# Minibinder variants against inositol-1-monophosphatase

A binder for this site on inositol-1-monophosphatase has to cover a chemically mixed surface. Nonpolar side chains lie beside glycine-rich loops, which offer mostly backbone, and among arginines and lysines, whose charged tips need water or a polar partner.

Target sequence: MHPMLNIAVRAARAAGKILVKNFEQGQDLKATQKSPNDWVTELDKAAEDIIIATIKKSYPKHGFVAEESGVHSGEENDYQWVIDPLDGTTNYLRGIPHFCISIALMHKGATQQAVVYDPLREELFTASRGAGAQLNGRRLRVTALPDLNGALLATGFPFRAKHRMPEYQAIFSQLFEFCADMRRAGAAALDLAYVASGRLDAYWEMGLKPWDTAAGDLLVREAGGIVTDFAGGHNYLESGNVVAGAPKVMKQLLAEIRPHLTDTLKR

Starting binder, 72 residues: MKTPLDVYFENPEGFNLYQAVSYVFEINGFPPGDKLTDEELEELIEQVREYLEARGLDFDEDLARAFFEALQ

Here is the predicted structure of the unmutated complex.
């Protein structure tokens, strides 16, 4: 295991213990609402602080991009840790047992190490660039499905970009003509990890942030999958418009999406 | 206009090359929309070759050029 990946795994496990301990006590967490449609808790901040502190012990000069605390410049800004301490915050607050921790190390804008950790299921998804992706030490591969026929997809509603609902609905309707089913589980990093694991054939979502996708991106790619923006390009970390899947499924998926894209969604 | 993914779909044996080109482009940080000079292109091609050879993977120069043309 790469040394930086090992530290990310330790950080994820430390934060996971806090999340699990407090999950059954979620009623007290429900009393904290900071703004409409944003479900921020003290627990998110505590989990993030533990992750940052754990990594800083070994890499005090690295930078951080974190959902709760924002950008933390370091002395070696080529190295940036992209962190979501709790992906699936709404699920967590409502007692739905589907959430994870997402940690990515980026070097000069390219993701090098990835962790997605589901602490309730004890599922540790890891990847190092060029070394493949694993779940609990077992190598992962995306599916070999040849097209959308029989495909199991995942998606999420564009809750940060509700003005895109007409485009979203058109794409949903088009893809549903071909696939077997869609999942809308509420944790983008787990959707990507499940594509990497071959549990899902593909995933598509609009309006994501880098901490939602950076780790899952590497997991899918190291498992032999493809990750693109909605136009088949490479701008998905910046735009937040992500398609990921098995290579053959991606061909039809992108072709079926294309007629429904506006100019701004093509990016 | 042809994207890098379109080039891969036309050349499915080139998956490792598609991935290598994507990584090399990411780490070099060229401005969006700018055309590569001939010197820049040759440097990127060499990086892709080195990346694949270090991993024991086949290198196809003509296909690598097609991927970089599609990125521009």
């Amino acid at each position: 295991m790469h040394p930086m990946l090992n530290i990310a795994v330790r950080a994820a496990r430390a934060a996971g213990k806090i999340l699990v301990k407090n999950f059954e006590q979620g009623q007290d967490l429900k009393a904290t609402q900071k703004s409409p449609n944003d479900w921020v808790t003290e627990l998110d901040k505590a989990a993030e602080d533990i992750i940052i502190a754990t990594i800083k012990k070994s890499y005090p000069k690295h930078g951080f991009v974190a959902e709760e605390s924002g950008v933390h410049s370091g002395e070696e800004n080529d190295y940036q840790w992209v962190i979501d301490p709790l992906d699936g915050t709404t699920n967590y607050l409502r007692g739905i047992p589907h959430f994870c921790i997402s940690i990515a190390l980026m070097h000069k804008g390219a993701t090098q190490q990835a962790v997605v950790y589901d602490p309730l299921r004890e599922e540790l998804f890891t990847a190092s660039r060029g070394a493949g992706a694993q779940l609990n030490g077992r190598r992962l591969r995306v599916t070999a499905l040849p097209d959308l026929n029989g495909a199991l997809l995942a998606t999420g509603f564009p809750f940060r970009a509700k003005h895109r609902m007409p485009e979203y609905q058109a794409i949903f309707s088009q893809l549903f003509e071909f696939c077997a089913d869609m999942r809308r589980a509420g944790a983008a990093a787990l959707d990507l990890a499940y594509v990497a694991s071959g549990r899902l054939d593909a995933y598509w979502e609009m309006g994501l942030k880098p901490w939602d996708t950076a780790a899952g991106d590497l997991l899918v790619r190291e498992a032999g999958g493809i990750v693109t923006d909605f136009a088949g390009g490479h701008n998905y970390l910046e735009s937040g418009n992500v398609v990921a899947g098995a290579p053959k499924v991606m061909k039809q998926l992108l072709a079926e999406i294309r007629p429904h894209l506006t100019d701004t969604l093509k990016r | 206009m042809k994207t890098p993914l379109d080039v891969y779909f036309e050349n499915p044996e080139g998956f490792n090359l598609y991935q290598a080109v994507s990584y090399v482009f990411e780490i070099n940080g060229f401005p969006p929309g700018d055309k590569l000079t001939d010197e820049e292109l040759e440097e990127l091609i060499e990086q892709v070759r080195e990346y694949l050879e270090a991993r024991g993977l086949d290198f196809d120069e003509d296909l690598a050029r097609a991927f970089f043309e599609a990125l521009q």

All structures and effects described here are computed predictions, with no binding measurements behind them. Each step mutates the baseline, meaning the best design so far, and is compared with it.

## Helices 1 and 2 around the target's Ile226

Step 1 makes F15G/Y23F in the binder's helix 2, where Phe15 rests against the target's Gly224 and Ile226, and Tyr23 against its Arg129. The pair is predicted to be damaging, and the variant cannot be placed reliably. Glycine removes a ring and tends to loosen helices, while phenylalanine lacks the tyrosine hydroxyl, so either change could be responsible.

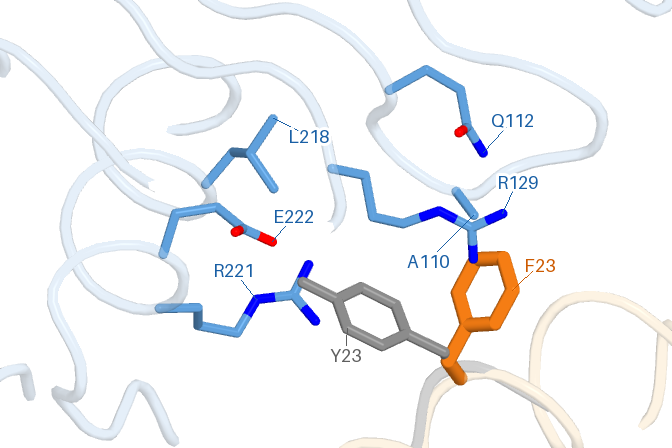
Y23F is overlaid on the earlier pose near the target's Gln112 and Arg129, with the old side chain gray, the new one orange and target residues blue. These views use one predicted model apiece and draw its polar contacts as dashes; the text counts only contacts that most of the models share.

Step 2 is L5Y/R55T. The binder's Leu5, in helix 1, lies against the target's Ile226, while Arg55, in helix 3, grazes its Gly130. Predicted binding is reduced. No dependable pose emerges, but tyrosine may be too bulky or polar for the space that leucine fills.

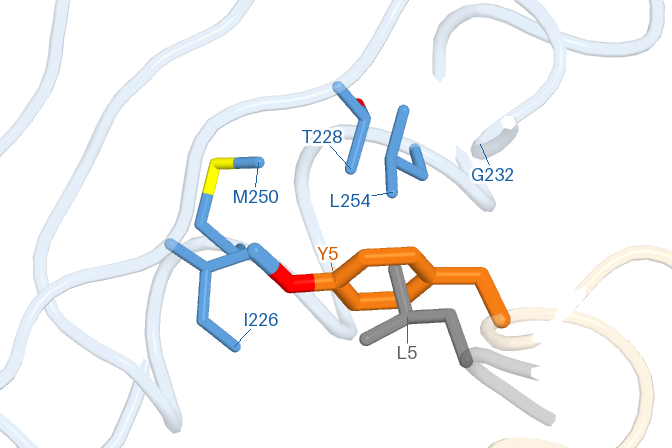
L5Y is shown beside the target's Ile226, Thr228 and Gly232.

Step 3, Q19R/E26R, changes two polar residues of helix 2. Gln19 hydrogen-bonds to the backbone of the target's Gly225, and Glu26 forms a salt bridge with its Arg221. The variant comes out behind in the prediction, with its placement uncertain. Two added arginines probably meet repulsion from this arginine-bearing surface.

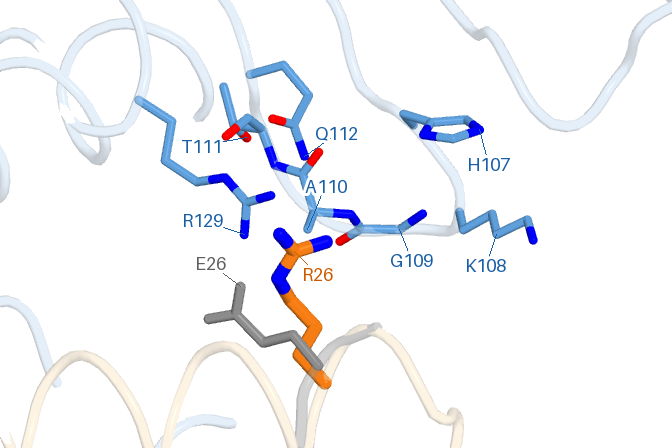
E26R is overlaid on the earlier pose near the target's Lys108, Ala110 and Arg129.

In step 4, F15H/Y23V replaces the binder rings that cover the target's Gly224 and Ile226 and its Arg129, respectively. Predicted binding falls, and the new contacts cannot be read with confidence. Short, branched valine may fail to reach Arg129, although the histidine could also contribute.

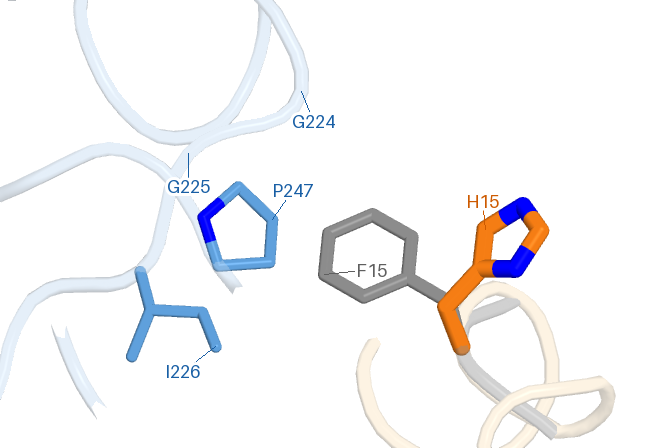
F15H is overlaid on the earlier pose beside the target's Gly224, Gly225 and Ile226.

Step 5 combines F9Q/Q19Y. The binder's Phe9, in helix 1, leans on the target's Lys251, and Gln19 bonds to the backbone of its Gly225. The combination is predicted to be damaging, so the starting design remains the baseline. Without a trustworthy pose, plausible causes are poorer cover for the lysine's hydrocarbon stem and loss of the backbone bond.

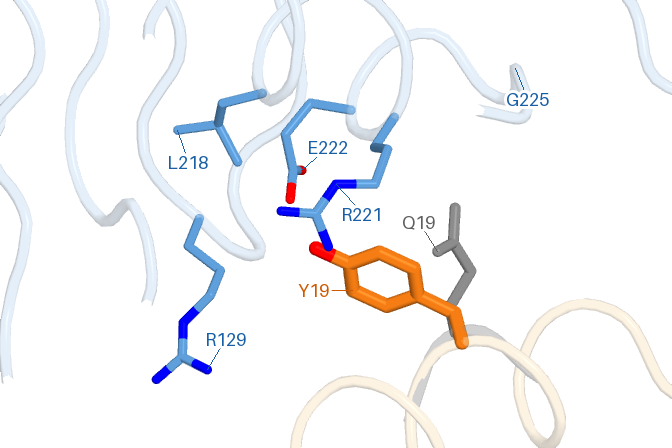
Q19Y is overlaid on the earlier pose near the target's Arg221, Glu222 and Gly225.

## The target's Gly224 loop and the interface rim

Step 6 makes F15H/P32D. The binder's Phe15 covers the target's Gly224 and Ile226, whereas Pro32, in the loop after helix 2, has no lasting target contact. The variant comes out ahead in the prediction and becomes the baseline.

His15 keeps the contact with Gly224, Asp32 finds no steady partner, and the binder's Phe30 now settles against the target's His234. Replacing proline may let the loop rearrange. Since F15H also appears in step 4, the opposite outcomes point to the accompanying mutations, without showing whether histidine itself helps.

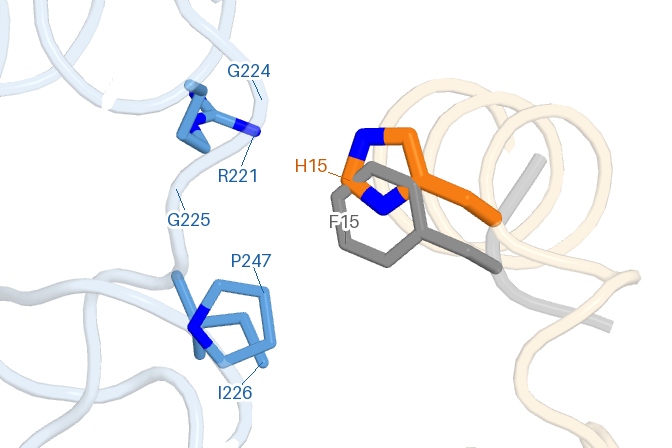
F15H is shown with the target's Arg221, Gly224 and Ile226.

Step 7, F30S/Y51S, puts serine in place of two binder aromatics: Phe30, against the target's His234, and Tyr51 of helix 3, which brushes its Arg129. Predicted binding is reduced, with no well-defined complex. Losing the rings may uncover His234 or weaken the binder's own packing.

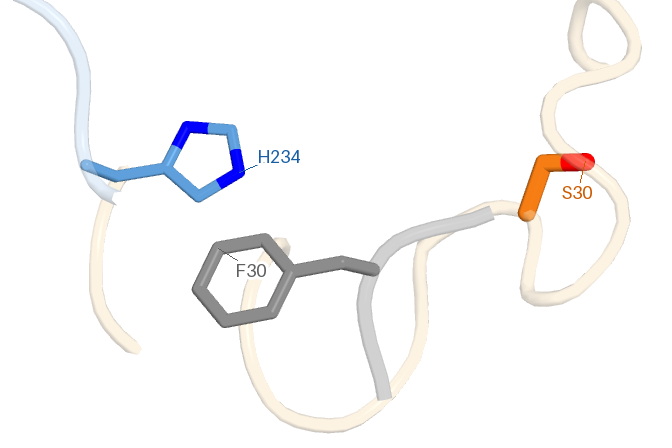
F30S is overlaid on the earlier pose next to the target's His234.

Step 8 is H15Q/L57K. The binder's His15 sits against the target's Gly224, and its loop residue Leu57 has no consistent contact across the interface. The pair is predicted to be strongly damaging, and the pose is unresolved. Glutamine lacks a ring to lay over glycine, while lysine may disturb the fold where leucine supported it.

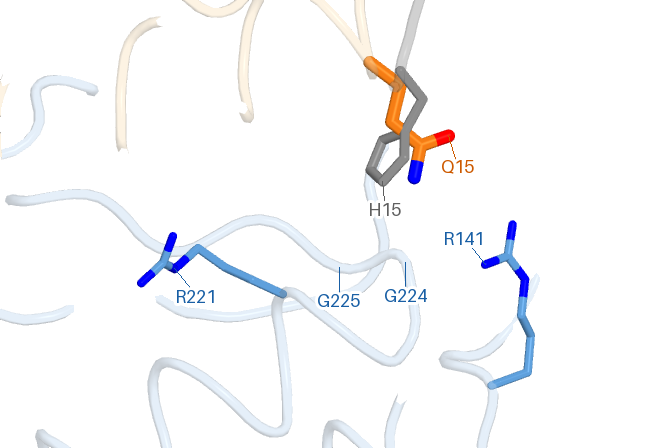
H15Q is shown near the target's Arg221, Gly224 and Gly225.

Step 9 introduces L5K/I27E. In this baseline, the binder's Leu5 nestles among the target's Ile226, Thr228 and Gly232, and Ile27 of helix 2 just reaches its Lys108 and Ala110. The variant comes out far behind in the prediction and has no reliable placement. Burying a lysine charge at position 5 is a likely cost, though the glutamate's share is unknown.

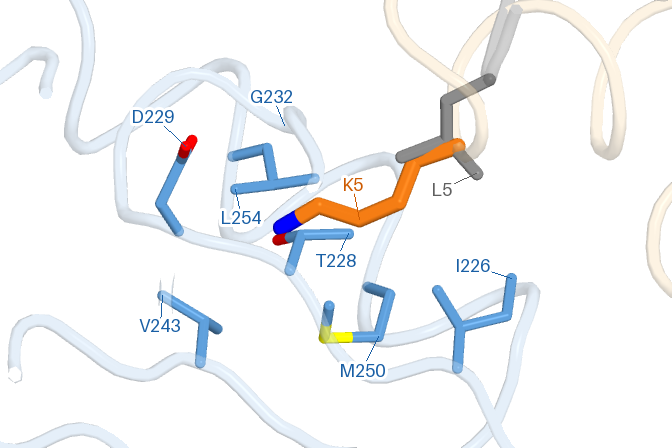
L5K is overlaid on the earlier pose among the target's Ile226, Thr228 and Gly232.

Step 10 makes H15Y/S22L in helix 2, where His15 meets the target's Gly224 and Ser22 skims its His234. Predicted binding is greatly improved, and both mutations enter the baseline.

Tyr15 lies across the target's Gly224 and Gly225 and hydrogen-bonds to the backbone of Arg221 and Gly225. Glycines leave the main chain accessible, which probably suits a flat ring tipped with a hydroxyl. Leu22 has only slight contact with His234 but may stabilize the helix, so the credit cannot be divided. Elsewhere, the binder's Gln19 and Ile27 gain packing against the target's Arg221 and Lys108, respectively. The binder's Phe25 loses its packing with His234, and Glu26 loses salt bridges to Arg129 and Arg221, suggesting that these interactions are dispensable.

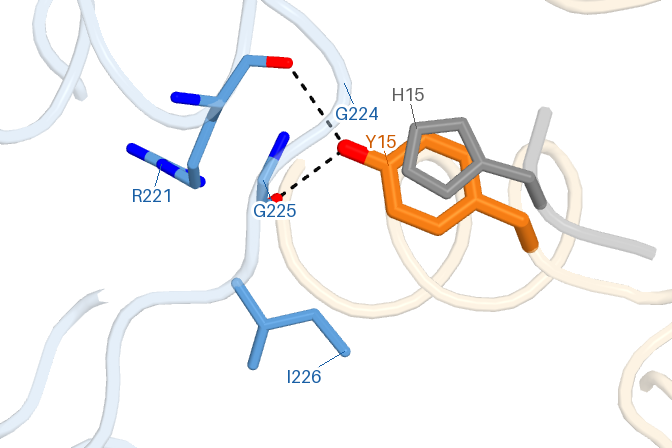
H15Y is shown with the target's Arg221, Gly224, Gly225 and Ile226.

## The target's Arg129, Arg221 and Gly109 loop

Step 11, F9D/Y23D, replaces two binder rings with aspartate. Phe9 contacts the target's Lys251, while Tyr23 fits against its Ala110 and Arg129 and hydrogen-bonds to its Gln112. Predicted binding drops sharply, leaving no credible pose. Although both positions face basic residues, short carboxylates apparently cannot replace the packing that the rings supply between them.

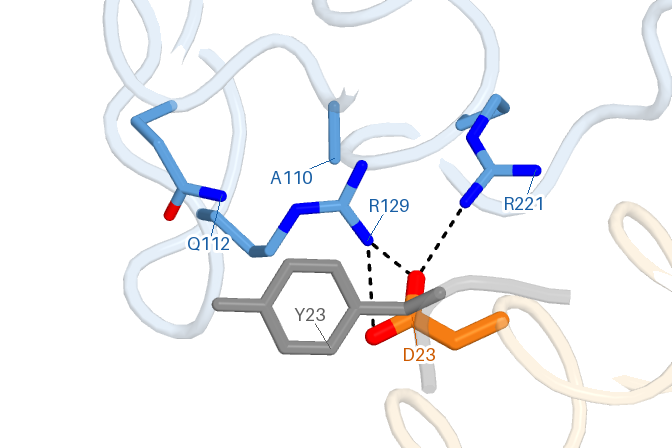
Y23D is shown beside the target's Ala110, Gln112 and Arg129.

Step 12 is Q19R/F25Y in helix 2. Gln19 now lies along the target's Arg221, and Phe25 is at the fringe of its His234. The variant comes out far behind in the prediction, with no settled geometry. Repulsion between Arg19 and the target's Arg221 would fit both this result and step 3, but neither tests Q19R alone.

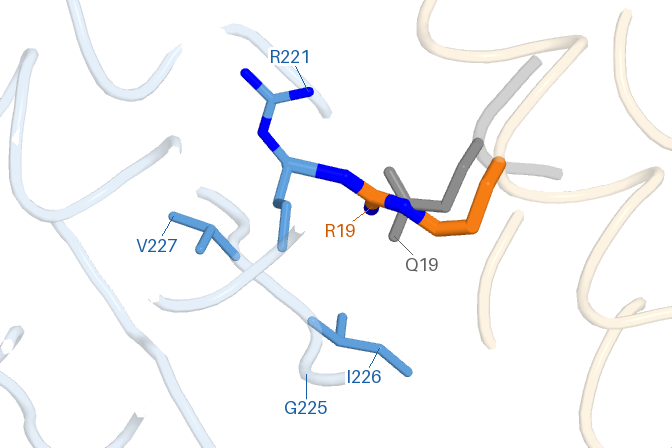
Q19R is shown near the target's Arg221 and Gly225.

Step 13 makes E26Q/P31K. The binder's Glu26 has only glancing contact with the target's Lys108, Ala110, Arg129 and Arg221, and its loop residue Pro31 has no regular partner. The pair is predicted to be advantageous and is carried into the baseline.

Gln26 hydrogen-bonds to the backbone of the target's Gly109 and fits against Gly109 and Ala110. Unlike glutamate, its amide can donate as well as accept hydrogen bonds, which may suit this loop. Lys31 makes no steady contact, but removing proline could reshape the binder's loop. The binder's Leu22 now presses against the target's His234, and Asp32 bonds to that histidine's backbone, despite approaching the like charge of the target's Asp229. Either mutation could account for the gain.

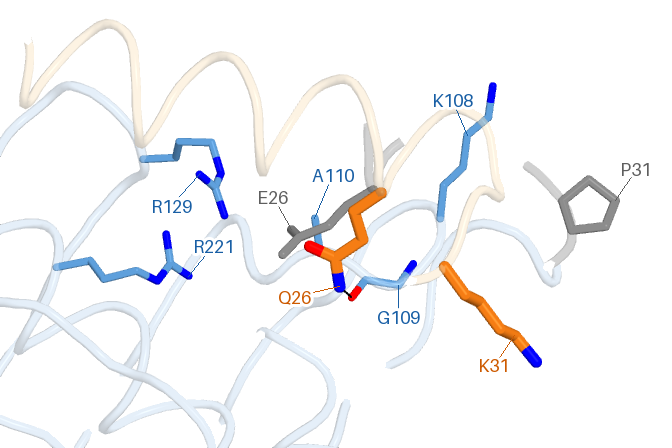
E26Q/P31K is shown with the target's Lys108, Gly109 and Ala110.

## Helices 1 and 2 near the target's Lys251 and His234

Step 14 combines F9R/L71I. The binder's Phe9 rests on the target's Lys251, and Leu71, in helix 4, lightly contacts its His234. The mutations are predicted to be severely damaging, and the binder's position becomes uncertain. Arginine beside lysine probably trades packing for repulsion, though an effect of isoleucine on helix 4 cannot be excluded.

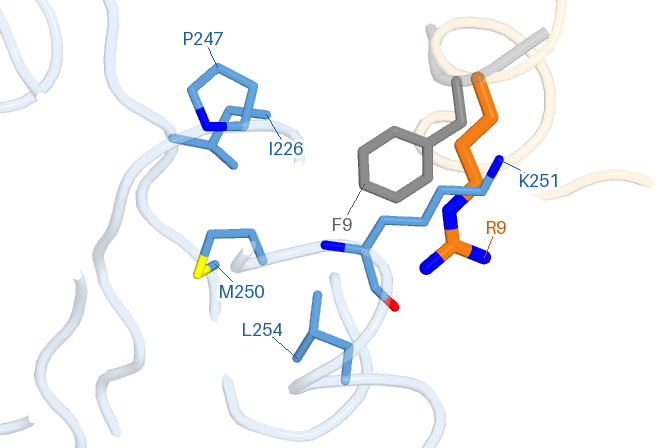
F9R is overlaid on the earlier pose near the target's Met250, Lys251 and Leu254.

Step 15, P4L/Y18H, alters two binder neighbors of the target's His234: Pro4 of helix 1 sits against it, and Tyr18 of helix 2 hydrogen-bonds to it. Predicted binding is reduced. Leu4 preserves the packing, whereas His18 has no stable target contact. The likeliest explanation is that histidine is too short to make the tyrosine's bond.

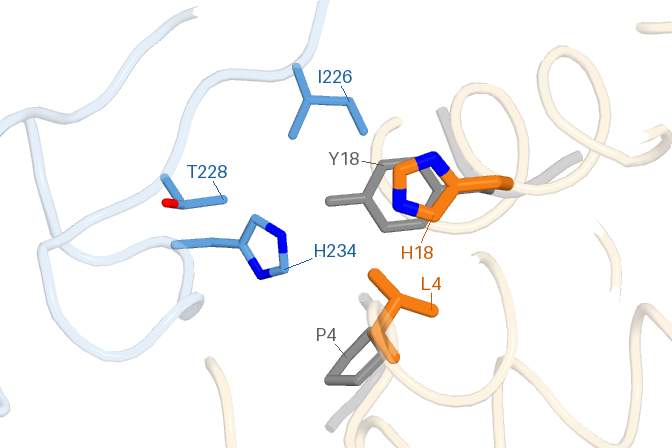
P4L/Y18H is shown with the target's Ile226, Thr228 and His234.

Step 16 makes P4T/Y15N. The binder's Pro4 adjoins the target's His234, while Tyr15 covers its Gly224 and Gly225 and bonds to the backbone of Arg221 and Gly225. The variant comes out far behind in the prediction and cannot be positioned with confidence. Asparagine probably lacks the necessary reach and flat surface, although threonine may add to the loss.

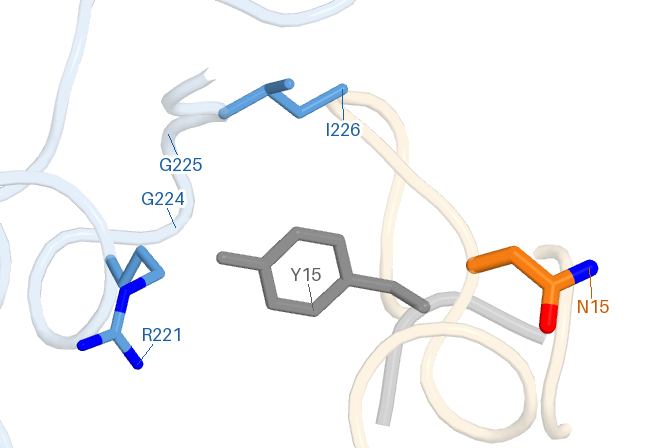
Y15N is overlaid on the earlier pose beside the target's Arg221, Gly224 and Gly225.

## The whole interface

The best design is the baseline from step 13, which differs from the start by F15Y/S22L/E26Q/P31K/P32D. It comes out far ahead of the start in the prediction, with a confidently modelled interface.

Final sequence: MKTPLDVYFENPEGYNLYQAVLYVFQINGFKDGDKLTDEELEELIEQVREYLEARGLDFDEDLARAFFEALQ

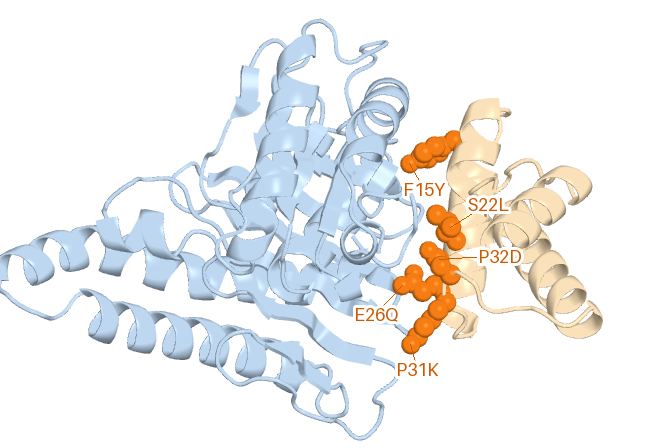
The final complex is shown with the target pale blue, the binder pale orange and side chains that differ from the start as orange spheres.

The predictions favor an interface carried by the binder's first two helices, though paired mutations make each positional preference an inference. Helix 1 supplies nonpolar surface, with Leu5 and Tyr8 against the target's Ile226 and Phe9 against its Lys251. Helix 2 supplies rings and neutral hydrogen-bonding groups: Tyr15 over the target's Gly224 and Gly225, Gln19 along its Arg221, Tyr23 at its Ala110, Gln112 and Arg129, and Gln26 at its Gly109 backbone. Nonpolar Ile27 meets the target's Lys108, and the binder's Pro4, Tyr18, Leu22 and Asp32 surround the target's His234.

The predictions disfavor variants with bulk or charge at binder position 5, polar or charged replacements for Phe9, ringless residues at 15 or 23, a shorter side chain at 18, or arginine at 19. Despite the site's many basic residues, they favor close packing and hydrogen bonds to exposed backbone over simple charge pairing.